Researcher: The target is the rRNA maturation RNase YbeY from the Parcubacteria group, and the binder is an antibody Fv.

Target: MKVLVESLDARLDHLKPAVKKTAIKVAGFLKQKNVYLEVCLLPTRLMNKNVLSFPAPKGFPRPDIKGRWLGEIYLNPSYIKENGENLVFMLIHGFLHLLGYMHDKKSDRIKMQNKEKELLQFLRIKL

Starting design: VH: EVQLVESGGGLVQPGGSLRLSCAASGFTLSDYEMHWVRQAPGKGLEWVAYISTSSGSTYYADSVKGRFTISADTSKNTAYLQMNSLRAEDTAVYYCARPLDDYDGGLSLPFQFGYWGQGTLVTVSS VL: DIQMTQSPSSLSASVGDRVTITCRASQSFSYFFAWYQQKPGKAPKLLIYSGNNLQSGVPSRFSGSRSGTDFTLTISSLQPEDFATYYCQQLYSDTITFGQGTKVEIK

Structure prediction before any mutation:
């Protein structure tokens, strides 16, 4: 598992180690091997939303990656905090989207929510 | 149809002031972030400033901080660039630009300029 | 300060040639990266945004790729209307930065 974590606001730099560590633990629990993930921390002026996930698009060559590129997760820690949400939960939510979990159908939502609960318990995060 | 029309360019002496206008039509200015981008003769593109019309927050390139002020008048659907203490290196064609539409209604594509005006020339010369 | 290097500065090519233009960005996130085309006396025109998304009306001979912080624009078979200057664009910190441009000329 390789994780690149960057921020577009120096005030968010202090969050990078914890986000990286959490992403590695999430991948381990989900038994993801030889995967590459990119996570961007950004302020509300650049994204007025808590999280956005871009799965690796077909037909976009990444010759620098030897494993499987999952895609990109964009997180807004200030928005998450201001709305009483949890940063780790939003990272989990974004990660599961990159793995193909959905929430547009009831059965898909239940499956995704159960996996989110398992991961929160594994990470010892209480919402 | 989305249109952006710049005006207010001209010849000005060093140390002078000039105000550029960007008249928008085909969309509501308050729904978008508006940008100014300039291009010196024979040179590349340089971003200058943007305004979040919903919050009124403004952002500037280091080269213009303290001298230029971006603003918007939503009742006239027009953005402005007030340029003070002009220097020879400010000589350029000035474009206003608007980002693409929001990706999913809550996220703008704030830096992918899908719409540009024709530009207005500012010449700073003694 | 800003570390965006676009290469080459100019190139000469024939109709039908495959052309590549490379920008080294300050960061690797595709969401904030774009390519523009500019013809003399005209405003820039958006070509590719947020990875490999083609703007409406842009032909499929234009494509993007990425290796780390190196972004590449490819024109698979150059056409007469493609003679222009091309600019990459990134967001880095609070600043939007353009590459210095690549002028594509007919040989």
């Amino acid at each position: 598992m390789k994780v690149l974590v960057e921020s577009l606001d120096a005030r968010l730099d202090h969050l990078k180690p914890a986000v990286k560590k959490t992403a590695i633990k999430v991948a381990g629990f989900l038994k993801q091997k030889n995967v590459y993930l990119e996570v961007c921390l950004l302020p509300t002026r650049l994204m007025n939303k808590n999280v956005l996930s871009f799965p690796a698009p077909k037909g976009f060559p990444r010759p620098d990656i030897k494993g499987r590129w999952l895609g990109e997760i964009y997180l807004n820690p200030s928005y998450i905090k201001e709305n009483g949400e949890n940063l780790v939960f939003m990272l989990i939510h974004g990660f599961l989207h990159l793995l193909g979990y959905m929430h547009d159908k009831k059965s898909d939502r239940i499956k995704m929510q159960n996996k989110e609960k398992e991961l929160l318990q594994f990470l010892r995060i209480k919402l | 149809e989305v249109q952006l029309v710049e005006s207010g360019g001209g010849l000005v002496q060093p140390g002078g002031s000039l105000r550029l206008s960007c008249a928008a039509s085909g969309f509501t200015l308050s729904d978008y972030e508006m940008h100014w981008v300039r291009q010196a003769p024979g040179k590349g593109l340089e971003w200058v400033a943007y305004i979040s019309t919903s919050s009124g927050s403004t952002y500037y390139a280091d080269s213009v901080k303290g001298r230029f002020t971006i603003s918007a008048d939503t009742s006239k659907n027009t953005a402005y660039l007030q340029m003070n203490s002009l220097r020879a290196e400010d000589t350029a064609v000035y474009y206003c630009a608007r980002p693409l539409d929001d990706y999913d209604g809550g996220l703008s594509l704030p830096f992918q300029f899908g719409y540009w005006g024709q530009g207005t020339l500012v010449t700073v010369s003694s | 300060d800003i570390q965006m290097t676009q290469s080459p500065s100019s190139l000469s090519a024939s109709v039908g040639d495959r052309v590549t233009i490379t920008c080294r960005a300050s960061q690797s996130f595709s969401y904030f990266f774009a390519w523009y085309q500019q013809k003399p006396g005209k405003a820039p025109k958006l070509l590719i945004y947020s990875g490999n998304n083609l703007q409406s009306g842009v032909p499929s001979r234009f494509s993007g790729s990425r290796s780390g912080t190196d972004f590449t624009l490819t024109i698979s078979s150059l056409q007469p209307e493609d003679f222009a200057t091309y600019y990459c664009q990134q967001l880095y910190s609070d600043t939007i930065t353009f590459g210095q441009g690549t002028k594509v000329e007919i040989k």

Where does the antibody sit?

Modeller: Across strands and loops where the target's L8, L42, L46 and Y74 offer hydrophobic surface, alongside the charged E6, E38, E72 and R45. Target residues have no prefix, while H: and L: mark the antibody's heavy and light chains, each numbered sequentially. All structures and binding effects here are computed rather than measured.

Researcher: How should L:F29->Y rank against its parent, meaning the best design so far?

Modeller: Below it in predicted binding. In CDR-L1, the phenylalanine rests against E6, E38, V39, C40, E72 and Y74. The tyrosine design cannot be placed reliably, so its contacts offer no explanation.

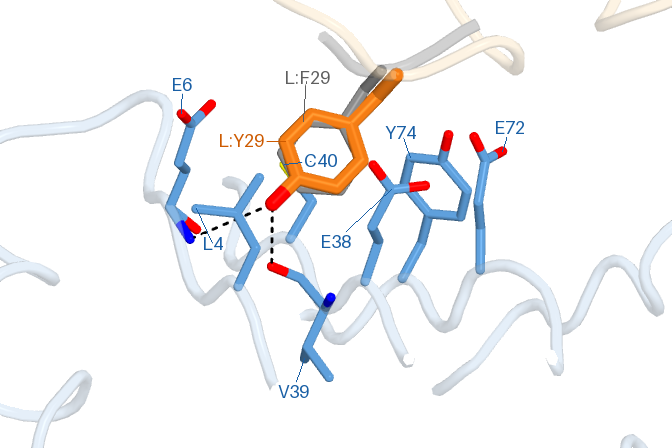
L:F29->Y near E6, E38, V39 and C40, with the old side chain gray, the new one orange and target residues blue. Each close-up shows one of several predicted models, with close polar atoms joined by dashes; the text counts only contacts that most of the models share.

Researcher: Does L:S28->K favour binding or disfavour it?

Modeller: It is predicted to disfavour it. This CDR-L1 serine only grazes L4, E38 and E72. Lysine might seem suited to those glutamates, but no dependable pose emerges to show what it does.

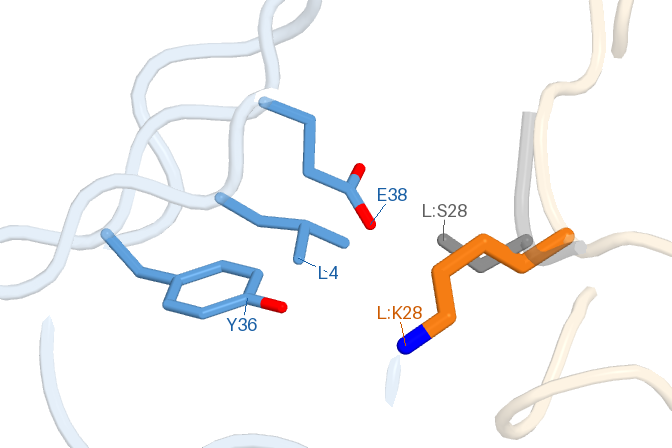
L:S28->K with target residues L4, Y36 and E38.

Researcher: If we make L:F32->R, do we lose affinity?

Modeller: Yes, predicted affinity falls. This CDR-L1 ring lies against L8, L42 and Y74. Arginine instead forms a salt bridge with E72, the antibody shifts, and L:F29 leaves E38, V39 and Y74. The charge pair apparently cannot repay the lost packing.

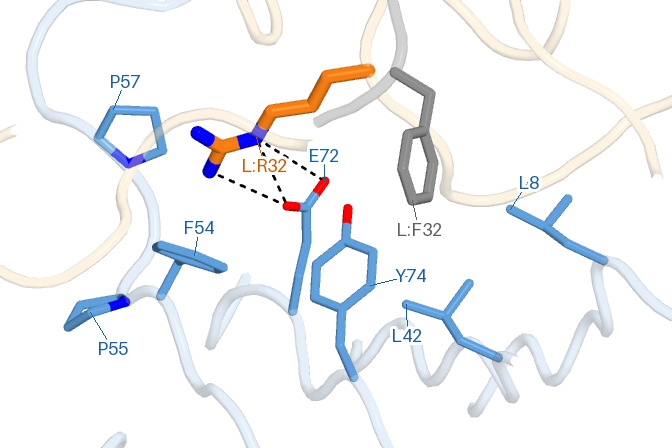
L:F32->R among the target's L8, L42, E72 and Y74.

Researcher: Does L:S93->R leave binding better or worse?

Modeller: Better, as modelled. The serine in CDR-L3 hardly reaches L8, whereas arginine lies against A10 and forms a salt bridge with D13. Its length and charge seem to recruit more of the target. H:L107 also gains contact with F54, and H:S108 with L46. This design becomes the parent.

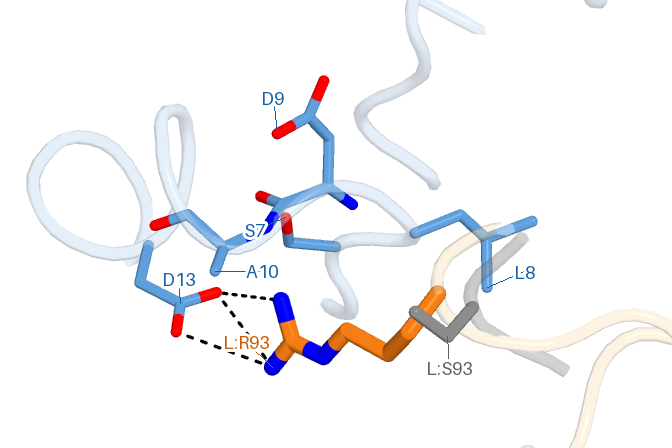
L:S93->R beside the target's L8, A10 and D13.

Researcher: Where does L:Y92->L rank against that parent?

Modeller: Above it in predicted binding, so the edit is kept. This CDR-L3 tyrosine touches L8, while leucine has no lasting target contact. However, L:Q27 gains hydrogen bonds to E6 and the S7 backbone, and L:S30 a backbone bond to E72, although some heavy-chain contacts go. Perhaps the smaller side chain lets CDR-L1 settle better.

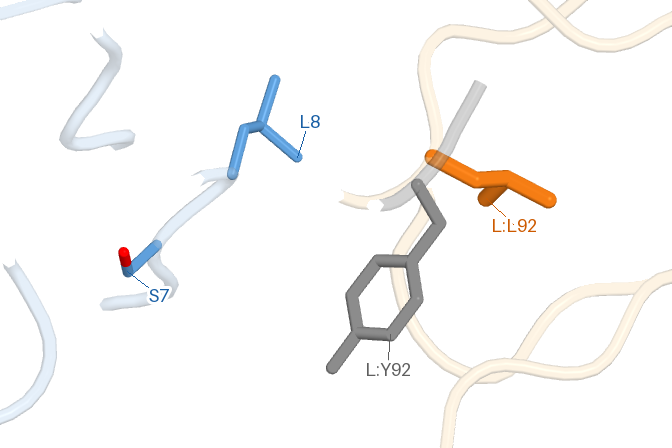
L:Y92->L next to the target's S7 and L8.

Researcher: Is L:R93->F favourable or unfavourable?

Modeller: Strongly unfavourable, by prediction. Phenylalanine meets L8 and D9 and makes a backbone hydrogen bond to R45, but gives up A10 and the D13 salt bridge. L:Q27 loses its new bonds too. The positive charge probably matters more here than a hydrophobic ring.

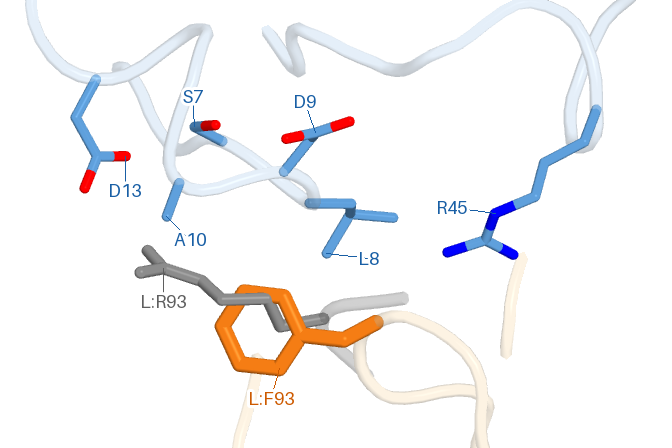
L:R93->F with the target's L8, D9, A10, D13 and R45.

Researcher: Does L:Y31->F cost affinity?

Modeller: Yes, computed affinity falls sharply. In CDR-L1, tyrosine contacts L52, F54 and Y74 and makes backbone hydrogen bonds to E72 and Y74. Phenylalanine retains only the packing against F54 and Y74. The edit removes just a hydroxyl, so the lost backbone bonds suggest an indirect effect on how the loop sits.

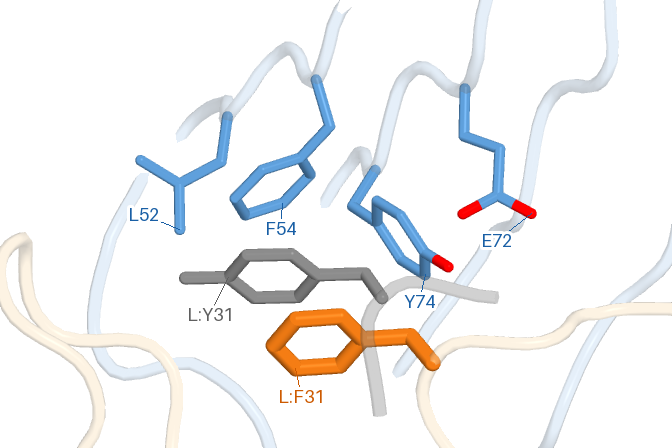
L:Y31->F among the target's L52, F54, E72 and Y74.

Researcher: Tell me whether L:S30->N binds better or worse than the parent.

Modeller: Worse, in the prediction. This CDR-L1 serine bonds to E72 through both backbone and side chain. Asparagine adds packing against F60 and E72 and a backbone bond to Y74, but lacks the side-chain bond, and L:Y31 loses its own bond to E72. The compact serine may fit that network better.

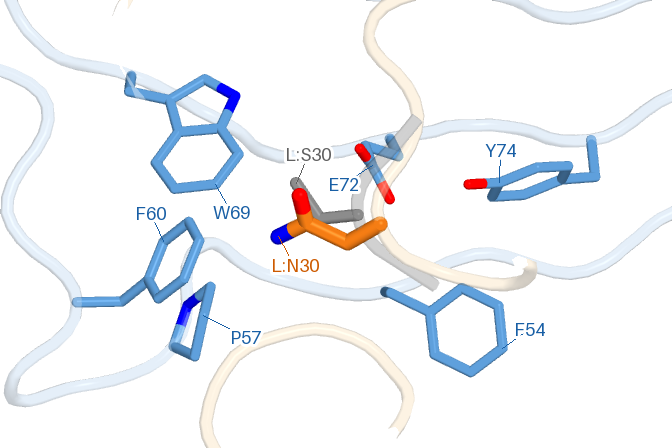
L:S30->N near the target's F60, E72 and Y74.

Researcher: How should L:R93->Y be ranked?

Modeller: Below the parent in modelled binding. Tyrosine covers L8, D9 and A10, with a backbone hydrogen bond to R45. As with phenylalanine, the D13 salt bridge and the L:Q27 bonds disappear, supporting the idea that a ring cannot replace this charge.

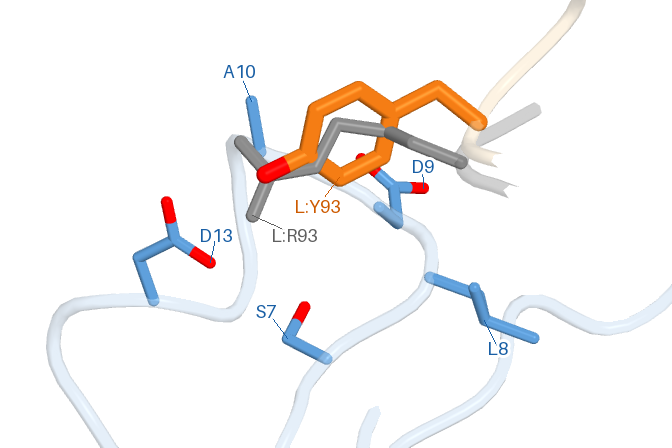
L:R93->Y beside the target's L8, D9, A10 and D13.

Researcher: Does H:Y50->F help binding or hinder it?

Modeller: Neither, it seems from the prediction, so the parent stays. This CDR-H2 tyrosine hydrogen-bonds to the R45 backbone, while phenylalanine merely brushes R45. That bond appears to contribute little in this parent.

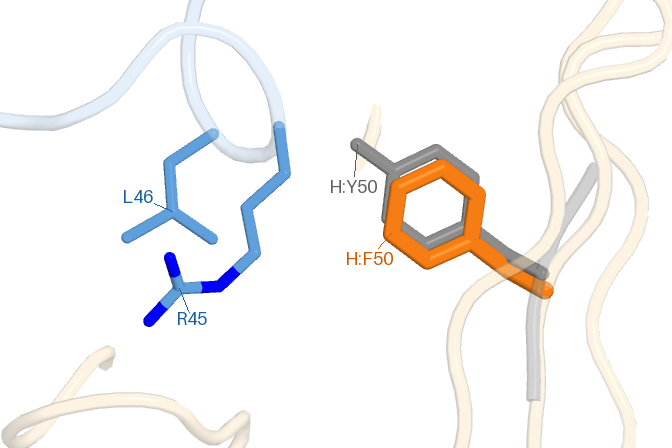
H:Y50->F next to the target's R45 and L46.

Researcher: If we make L:Y31->R, do we lose affinity?

Modeller: No, we are predicted to gain it, and this becomes the parent. Arginine gives up L52 and the backbone bonds but still lies against F54 and Y74, adding a salt bridge with E72 and a side-chain hydrogen bond to Y74. A long chain with a charged tip plausibly suits aromatic rings beside an acid. The pose also moves: H:E33 and H:Y50 gain contacts with R45 as H:Y59 leaves it.

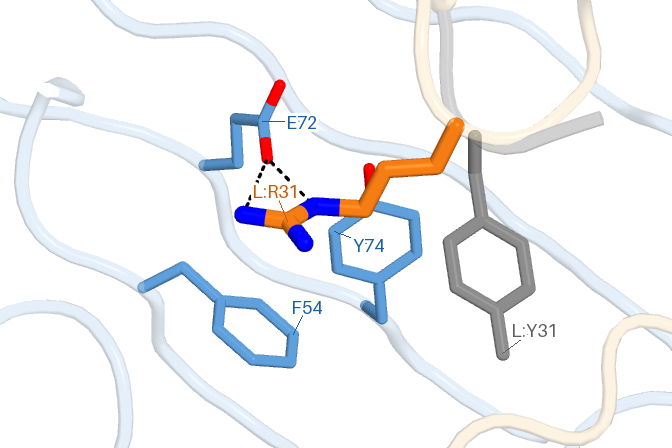
L:Y31->R near the target's F54, E72 and Y74, with the old binder overlaid on the new pose.

Researcher: Is binding better or worse with L:R31->Q?

Modeller: Far worse, as computed. Glutamine hydrogen-bonds to E72 and touches Y74, but loses the salt bridge, the F54 contact and the bond to Y74. H:E33 and H:Y50 also lose their new R45 contacts. Polarity alone seems insufficient here.

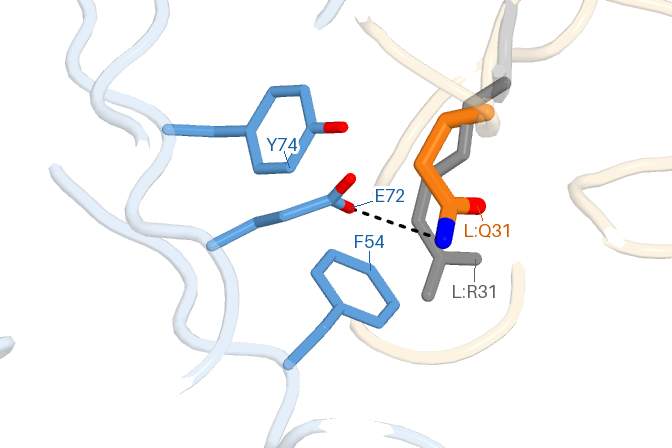
L:R31->Q with the target's F54, E72 and Y74.

Researcher: Where does L:S28->D stand against the parent?

Modeller: Far below it in predicted binding. The serine now bonds to E6 through its backbone and side chain. Aspartate loses both bonds and puts a negative charge near that glutamate. Repulsion may drive the accompanying shift, in which L:F32 leaves L42 and L46.

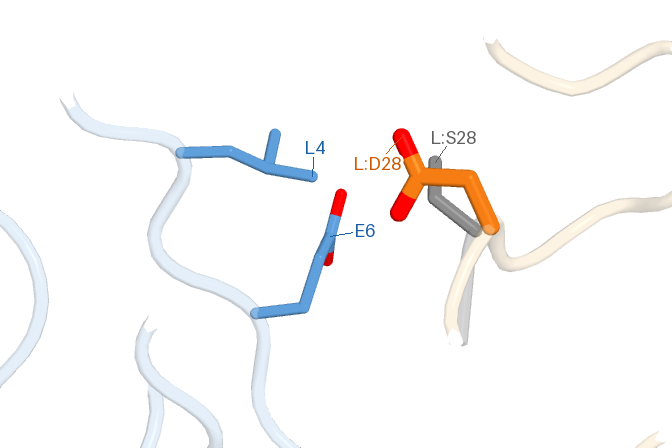
L:S28->D beside the target's L4 and E6.

Researcher: Does L:S28->M favour binding or disfavour it?

Modeller: The prediction strongly disfavours it. Methionine loses the E6 bonds and, in an altered pose, only skims L46. The bond from L:R31 to Y74 goes too. Since a neutral replacement also suffers, serine's small size and hydroxyl probably matter in themselves.

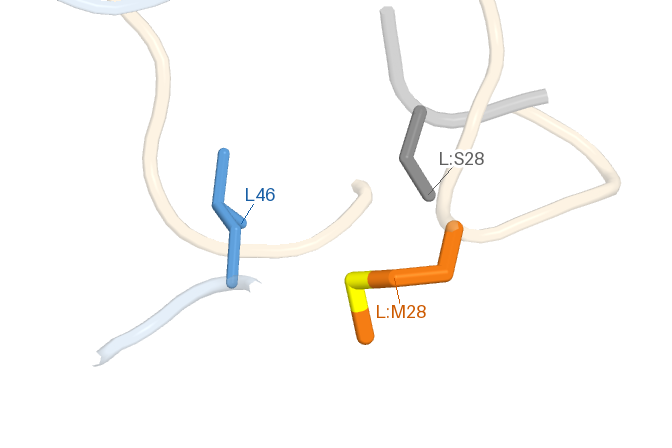
L:S28->M near the target's L46, with the old binder overlaid on the new pose.

Researcher: Would L:F29->G lower affinity?

Modeller: Yes, it is expected to fall. Glycine keeps none of the ring's contacts with E6, E38, V39, C40 and Y74, and L:S28 loses its backbone bond to E6. Removing the side chain likely leaves this patch uncovered and loosens the loop.

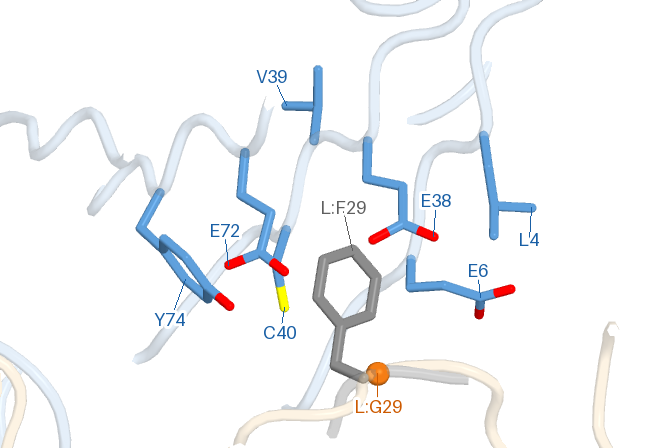
L:F29->G against the target's E6, E38, V39, C40 and Y74.

Researcher: On the current parent, does L:F29->Y leave binding better or worse?

Modeller: Worse again, as modelled. Tyrosine keeps most of the packing and hydrogen-bonds to the backbones of E6 and V39. Yet it loses Y74, while L:S28 loses its bonds to E6 and L:R31 its bond to Y74. Accommodating the hydroxyl seems to cost the neighbours more than it earns.

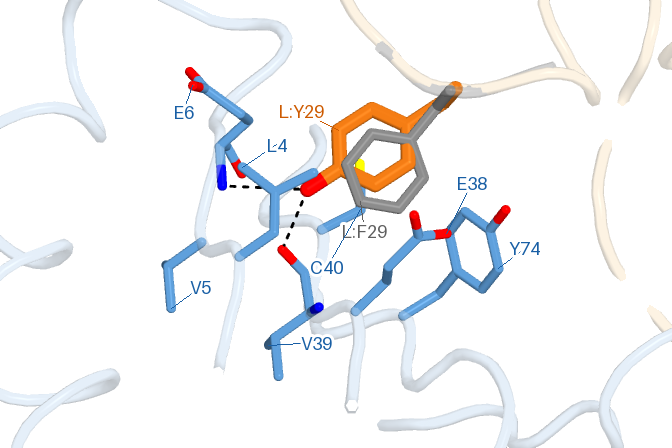
L:F29->Y among the target's E6, E38, V39, C40 and Y74.

Researcher: How does L:R31->V rank?

Modeller: Far below the parent in computed binding. Valine touches Y74 but makes no hydrogen bond to it and misses F54 and E72. The salt bridge between H:E33 and R45 also goes. Valine presumably lacks both the reach and the charge for this site.

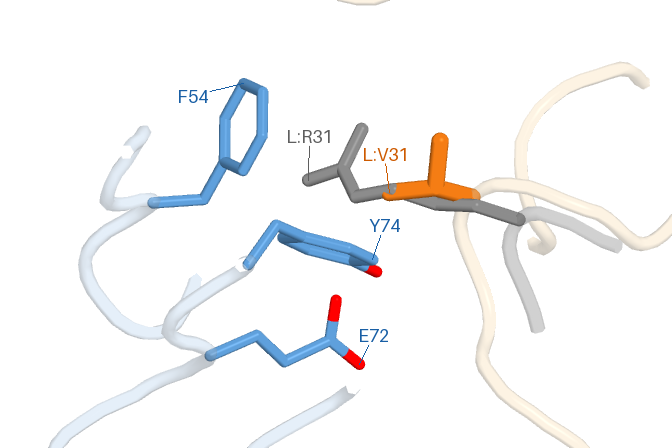
L:R31->V beside the target's F54, E72 and Y74.

Researcher: Which design is best overall?

Modeller: The one carrying L:Y31->R/L:Y92->L/L:S93->R. It is predicted to bind far better than the start, with a confidently modelled interface.

Final design: VH: EVQLVESGGGLVQPGGSLRLSCAASGFTLSDYEMHWVRQAPGKGLEWVAYISTSSGSTYYADSVKGRFTISADTSKNTAYLQMNSLRAEDTAVYYCARPLDDYDGGLSLPFQFGYWGQGTLVTVSS VL: DIQMTQSPSSLSASVGDRVTITCRASQSFSRFFAWYQQKPGKAPKLLIYSGNNLQSGVPSRFSGSRSGTDFTLTISSLQPEDFATYYCQQLLRDTITFGQGTKVEIK

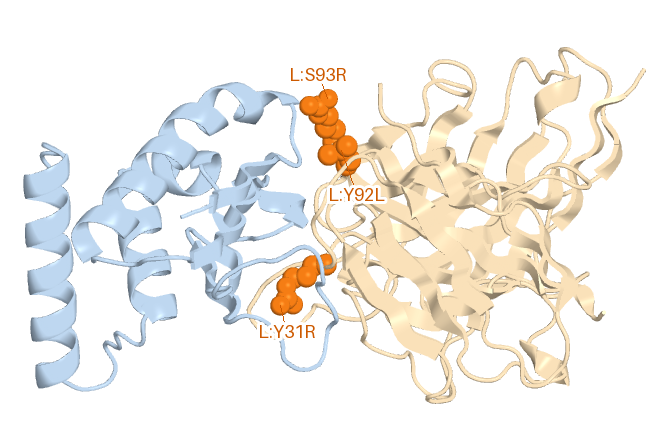
The whole final complex, with the target pale blue, the binder pale orange and side chains that differ from the start as orange spheres.

Researcher: What does this target want from a binder?

Modeller: The predictions favour a closely fitted CDR-L1: small serines at L:28, bonding to E6, and at L:30; phenylalanine at L:29, over V39 and C40, and at L:32, against L8, L42 and Y74; and arginine at L:31, joining aromatic packing to a salt bridge with E72. In CDR-L3 they favour arginine at L:93 for D13, and leucine over tyrosine at L:92, which touches L8 in the final complex.

Around these, H:L107 covers M47, L52, F54 and Y74, H:E33 and L:D94 pair with R45, and the framework's L:R66 pairs with E38, though no edit tests those positions.

The predictions argue against larger or acidic residues at L:28, glycine or tyrosine at L:29, asparagine at L:30, neutral replacements at L:31 and aromatic rings at L:93. Nearby glutamates do not make every positive charge welcome, as L:S28->K and L:F32->R show. A new salt bridge or hydrogen bond has to be weighed against the packing and bonds it displaces.